Nanobody edits against a type-4 uracil-DNA glycosylase

The binder covers a patch of type-4 uracil-DNA glycosylase where a strand and its neighbouring loops lie beside a helix bearing lysines and leucines. All structures and binding outcomes here are computed, and none comes from an assay.

Target sequence: MPVPGKGNPNSKIIFLGESPGPQESKRGEPFIGPSGKFLDKLLDSIGIKREDVFITSPVKYYPGKRAPTNEEIMHGMIHTSKQIEIINPKLIVMLGNVALKALFPNEKFAITEIHGKTIEKNNRIYFPTFHPSAARRFPKVREKMLNDFKKLKLLIDKLKLR

Starting nanobody: QVQLQESGGGLVQAGGSLKLSCTASGLVDRIDDMGWFRQIARKKREFVASIDVITGSTNYLDSVKGRFIISRDDAKNTLYLQMNSLKPEDTAVYYCAAKLFIRIGGSPDDNYYWGQGTQVTVSS

Computed backbone of the complex, before any changes:
Amino acid sequence: MPVPGKGNPNSKIIFLGESPGPQESKRGEPFIGPSGKFLDKLLDSIGIKREDVFITSPVKYYPGKRAPTNEEIMHGMIHTSKQIEIINPKLIVMLGNVALKALFPNEKFAITEIHGKTIEKNNRIYFPTFHPSAARRFPKVREKMLNDFKKLKLLIDKLKLR
Amino acid sequence: QVQLQESGGGLVQAGGSLKLSCTASGLVDRIDDMGWFRQIARKKREFVASIDVITGSTNYLDSVKGRFIISRDDAKNTLYLQMNSLKPEDTAVYYCAAKLFIRIGGSPDDNYYWGQGTQVTVSS
């Protein structure tokens, strides 16, 4: 089952993940598995409700127990680029390396080096942080992601995106 | 483009205090981090302190913790370094630095700006 995305189609903010897991694929909804529940805790911590933002991933289909291939990312980005164009957000939060590579394929960015560093392109702000699945498994990544979300909250307030 | 103007350096006796200022102008709403670096004669420039402009989180070189306090006045776009309990080893040229949001399509070096430096001399 495809997972095209969910939330507010008029949102100033998009959260961009990696790919659906098994639970997401069954229901056609993004971030409803264990990583999604952790994302909910992060959103709650900064006062954001799912219905007030748009949540999607570059890859729209569950790839199996593996990371998506570059071909799968490029194919899914055909649809994701149209979603971004239509929604026209002021801020895109990139959750992990797949989202980062999907939006900036010509840059040599690594999430471990650039997380929490604000990026600007064509009057749009991009905020890279870790994927919730990595933060769930690795306590040091979790700490960094929590700090990134504290910064994200204040950046959203500074940009008046609520 | 950001321009940084430092002031407040000078000569002080050991145990004394100085307060450095750095005023930013230009694209100040794109500043992500600010900090202080110092260069002791014939040595590499070393990190002293930084502040995340968005969160206010600070970081310090271990040898200055408890003696130096970095702060920022957002309304004036001015960075400060309060230097207390100064030692002769703190003698250096102090540089203000600003790191902007990462701009796609530019040089990586385009994201970092430096002031001209201000001399701090601590006599024994």
């Amino acid at each position: 089952m495809p997972v095209p995305g969910k939330g507010n189609p008029n949102s100033k903010i998009i959260f961009l993940g990696e790919s659906p897991g098994p639970q997401e694929s069954k229901r056609g909804e993004p971030f409803i598995g264990p990583s999604g529940k952790f994302l909910d805790k992060l959103l709650d911590s900064i006062g954001i409700k799912r219905e007030d933002v748009f949540i999607t991933s570059p890859v729209k289909y569950y790839p199996g127990k593996r990371a998506p291939t570059n071909e799968e990312i490029m194919h899914g980005m055909i649809h994701t680029s149209k979603q971004i164009e239509i929604i026209n957000p002021k801020l895109i939060v990139m959750l992990g390396n797949v989202a980062l590579k999907a939006l900036f394929p010509n840059e040599k960015f690594a999430i471990t080096e650039i997380h929490g560093k604000t990026i600007e392109k064509n009057n749009r702000i991009y905020f890279p942080t870790f994927h919730p699945s990595a933060a769930r498994r690795f306590p040091k990544v979790r700490e960094k992601m929590l700090n990134d979300f504290k910064k994200l909250k204040l950046l959203i307030d500074k940009l008046k995106l609520r | 483009q950001v321009q940084l103007q430092e002031s407040g350096g000078g000569l002080v006796q050991a145990g004394g205090s100085l307060k450095l200022s750095c005023t930013a102008s230009g694209l100040v709403d794109r500043i992500d981090d600010m900090g202080w670096f110092r260069q002791i004669a014939r040595k590499k420039r070393e990190f002293v302190a930084s502040i995340d402009v968005i969160t206010g989180s600070t970081n310090y070189l271990d040898s200055v913790k408890g003696r130096f306090i970095i702060s920022r006045d957002d309304a004036k776009n001015t960075l400060y370094l309060q230097m207390n309990s100064l030692k002769p080893e703190d003698t250096a040229v102090y540089y203000c630095a600003a790191k902007l949001f990462i701009r796609i399509g530019g040089s990586p070096d385009d994201n970092y700006y430096w002031g001209q430096g201000t001399q701090v001399t601590v006599s024994s």

Numbering is sequential along each chain, with no antibody scheme. At the start, the binder's CDR1 forms salt bridges from R30 to target E120 and from D32 to target K151. CDR2 lies against the helix, and CDR3 pairs its backbone with target T118 and E120. Each mutant is made from, and compared with, the best design so far, called the working design. Edits always name binder residues.

The first mutant combines D29E and D32Y in CDR1, and predicted affinity falls sharply. D29 only grazes target K158, whereas D32 holds the K151 salt bridge and a hydrogen bond to the target's T118 backbone. The mutant has no reliable pose. Losing the charge at 32 is a plausible cause, but the edits cannot be separated.

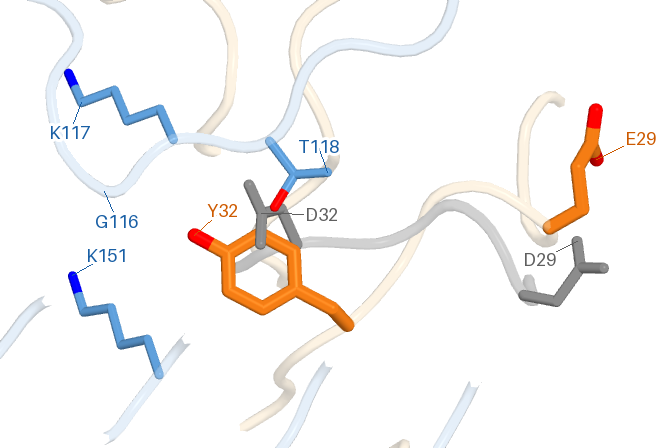
D32Y, made with D29E, near target K117, T118 and K151, with the old side chain gray, the new one orange and target residues blue. Throughout, dashed lines are the polar contacts of just the one model drawn; the text follows the consensus of the predictions, so the two can differ.

D32R is predicted to diminish binding. The arginine loses both of the aspartate's bonds and merely brushes target K117. A positive side chain probably fits poorly between target K117 and K151.

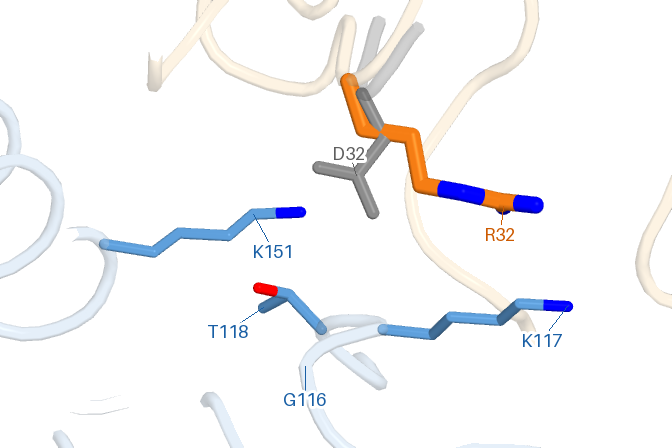
D32R with target K117, T118 and K151.

F101W, in CDR3, is predicted to be tolerated, with little change. The larger ring keeps the phenylalanine's packing on target T118 and I125 and reaches L155. Meanwhile, binder I54 loses touch with L155, R30 stops packing on target E120, and D32 loses its salt bridge, which may offset the gain. The starting sequence remains the working design.

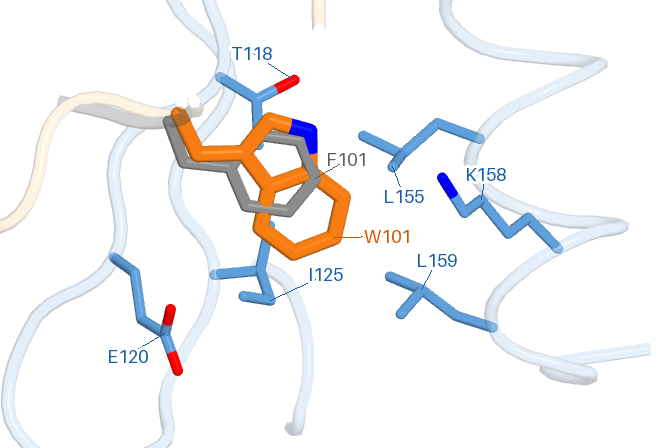
F101W with target T118, I125 and L155.

With F101L, the nanobody is far less likely to bind, by the model. No dependable pose emerges, so there are no new contacts to inspect. Leucine is also hydrophobic, which suggests that covering target T118 and I125 takes the breadth of an aromatic ring.

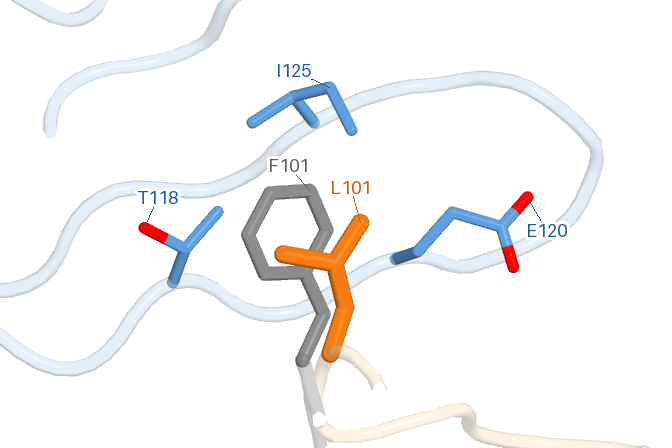
F101L with target T118, E120 and I125.

D32E is predicted to boost binding. Glutamate keeps the salt bridge to target K151 and the hydrogen bond to the T118 backbone. It adds another hydrogen bond to T118 and packs against K117, T118 and K151. The extra methylene seems to let the same charge settle more snugly. This mutant becomes the working design.

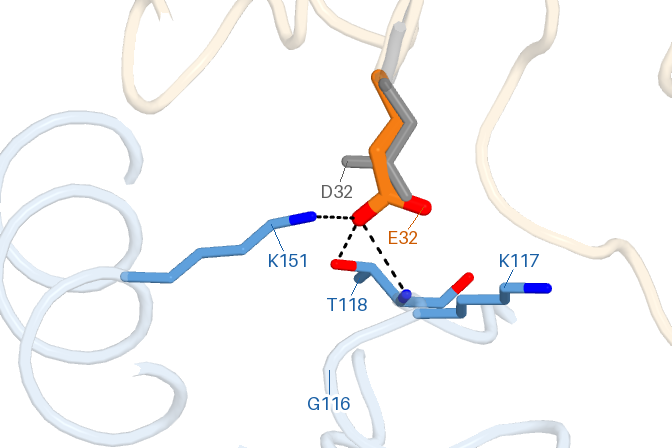
D32E with target K117, T118 and K151.

Pairing I54P in CDR2 with R103L in CDR3 is predicted to be very damaging. I54 packs on target K151, L154 and L155, while proline only skims the first two, and binder E32 loses its hold on K151. L103 rests on target E120, which the arginine hardly reached. Weaker contact with the helix may explain the loss, though neither edit is tried alone.

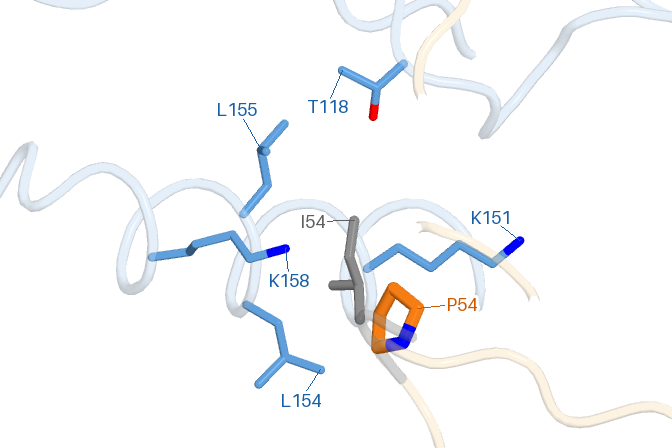
I54P with target K151, L154 and L155.

For I54V, predicted affinity falls. Valine touches the same target residues as isoleucine, K151, L154 and L155, so the contacts alone do not explain the result. Being a carbon smaller, it may cover them less fully.

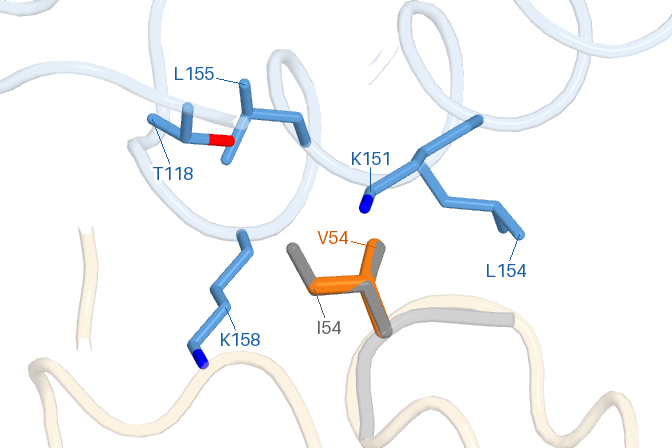
I54V with target K151, L154 and L155.

D52R, also in CDR2, makes binding much less likely, by the model. D52 forms a salt bridge with target K151, and the arginine mutant cannot be placed with confidence. The swap presumably turns that attraction into repulsion.

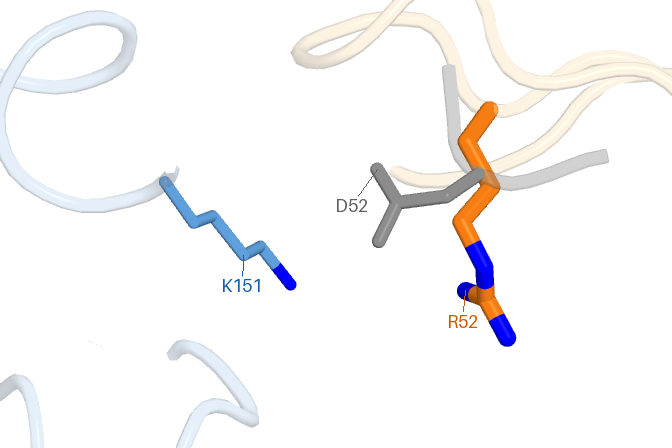
D52R with target K151.

Together, R30F and D52E are predicted to diminish binding. Phenylalanine still packs on target E120 but cannot form the salt bridge, which binder R103 takes up. E52 keeps the bridge to target K151 and packs against it, while binder E32 stops packing there. Either edit could be responsible.

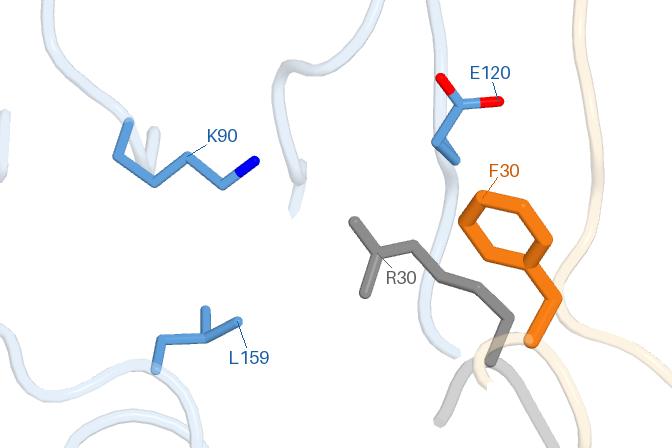
R30F with target K90, E120 and L159.

The mutant carrying I54M and F101S shows a steep drop in predicted affinity. Methionine retains the isoleucine's partners on the helix. Serine stays on target T118 and hydrogen-bonds to E120, but gives up I125, and binder E32 loses its salt bridge to K151. The result fits a need for a ring at 101, although methionine may share the blame.

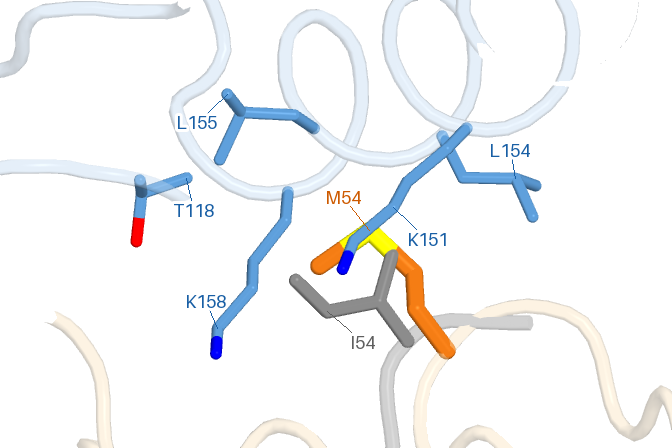
I54M with target K151, L154 and L155.

Combining I54L with F101W is predicted to be advantageous. Leucine keeps the packing on target K151, L154 and L155, and tryptophan extends from T118 and I125 to L155 and K158. Binder E32 no longer packs on K151 but keeps its salt bridge. F101W alone made little difference when position 32 was aspartate, and I54L is never tried alone, so the credit stays with the pair. Both join E32 in the working design.

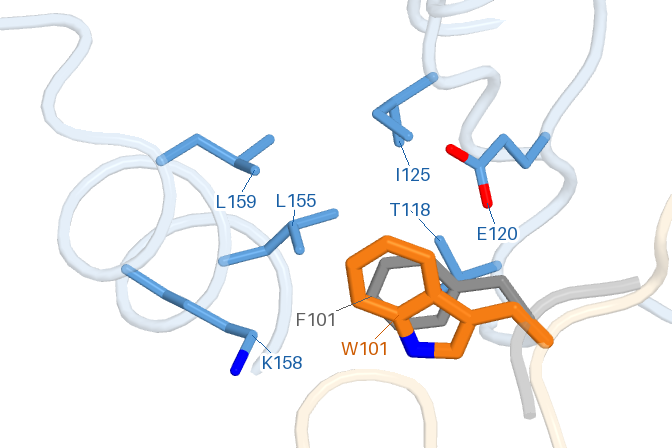
F101W with target T118, I125, L155 and K158.

I102V, in CDR3, leaves predicted affinity about level. Valine stays on target I119, trades I114 for F109, and keeps its backbone hydrogen bonds to T118 and E120, though binder I104 loses its own to E120. Those retained backbone bonds may be why a smaller side chain suffices. The edit is not carried forward.

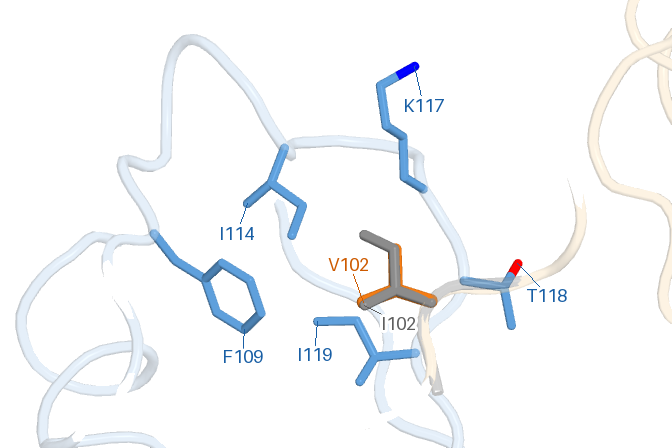
I102V with target F109, I114 and I119.

I104S, further along CDR3, is predicted to be tolerated, with no clear gain or loss. The isoleucine packs on target F104, E107, F109, I119 and K121. Serine keeps the packing on F104 and K121 and the backbone bond to E120, and both it and the backbone of binder G105 hydrogen-bond to target E107. Polar contacts appear to make up for lost packing. The working design keeps isoleucine.

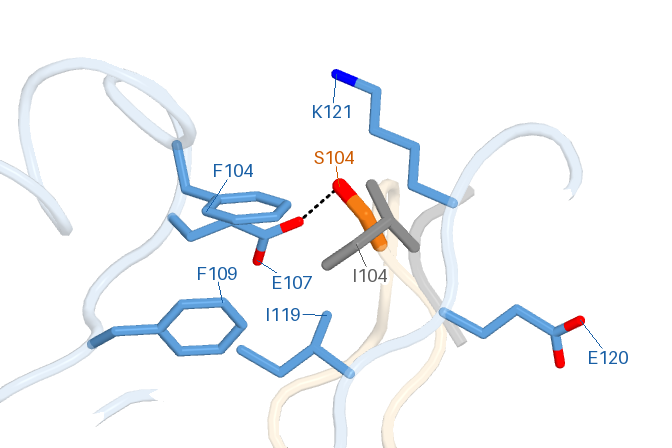
I104S with target F104, E107, F109 and K121.

L54E is predicted to diminish binding greatly. Where leucine packs on target K151, L154 and L155, glutamate makes only glancing contact with K151, L154 and K158. It forms no salt bridge, and binder E32 loses its own to K151. Despite the nearby lysines, this spot seems to need a nonpolar side chain.

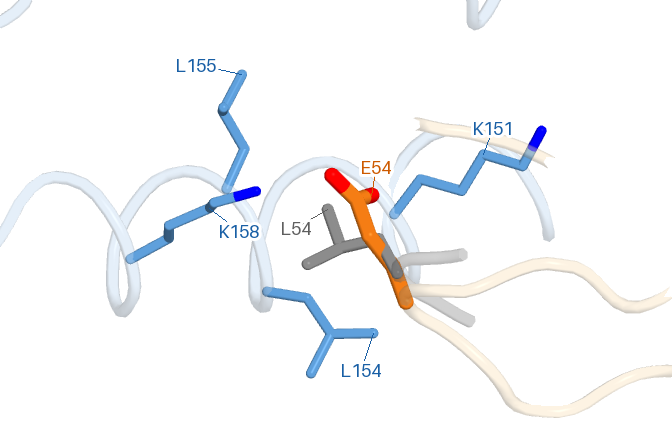
L54E with target K151, L154, L155 and K158.

With E32L and L54F together, binding is far less likely, by the model. L32 packs only on target K117, without the glutamate's hydrogen bonds or salt bridge. F54 keeps target K151 and L154 but misses L155, and binder W101 loses contact with target K158. Removing the acid at 32 is a likely contributor, but the ring at 54 may also fit badly.

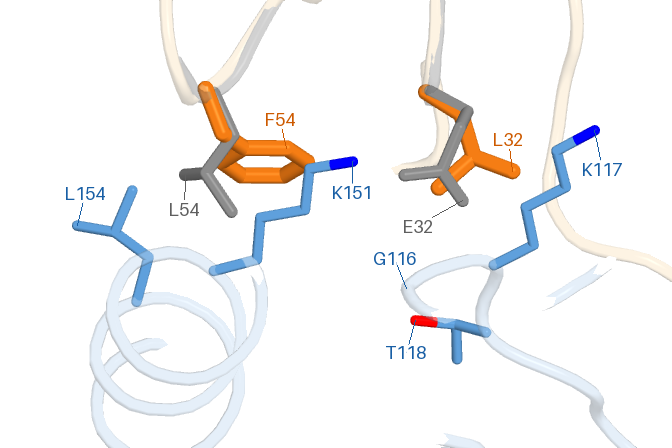
L54F and E32L with target K117, T118, K151 and L154, the old binder laid onto the new pose.

The best design overall carries D32E, I54L and F101W. It has a confidently modelled interface and is predicted to bind far better than the starting nanobody.

Final nanobody: QVQLQESGGGLVQAGGSLKLSCTASGLVDRIEDMGWFRQIARKKREFVASIDVLTGSTNYLDSVKGRFIISRDDAKNTLYLQMNSLKPEDTAVYYCAAKLWIRIGGSPDDNYYWGQGTQVTVSS

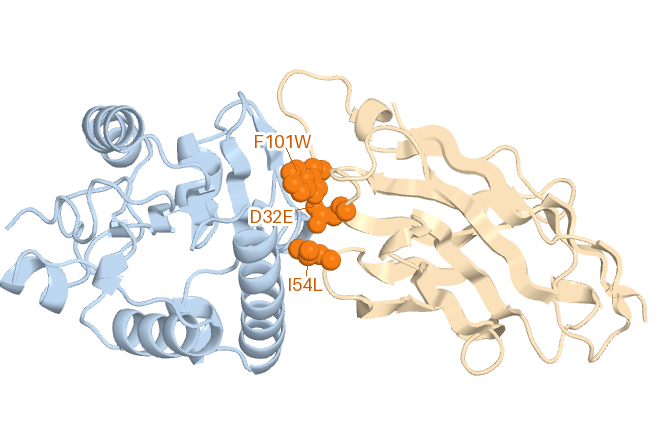
The whole final complex, with the target pale blue, the binder pale orange and side chains that differ from the start as orange spheres.

Against this target, the predictions favor acids around K151: glutamate at binder position 32, where it also bonds to target T118, and aspartate at 52. They favor a branched nonpolar side chain at 54, leucine or isoleucine, against target L154 and L155, and an aromatic ring at 101 over target T118 and I125. Leucine at 54 with tryptophan at 101 is the best pairing tried. CDR3 pairs its backbone with target T118 and E120, with room for valine at 102 or serine at 104. Binder R30 bridges to target E120, though its separate value is untested. The predictions argue against arginine at 32 or 52, valine or glutamate at 54, and leucine at 101. Uncharged residues at 32, proline, methionine or phenylalanine at 54, and serine at 101 also look unfavorable, but each is seen only alongside another edit.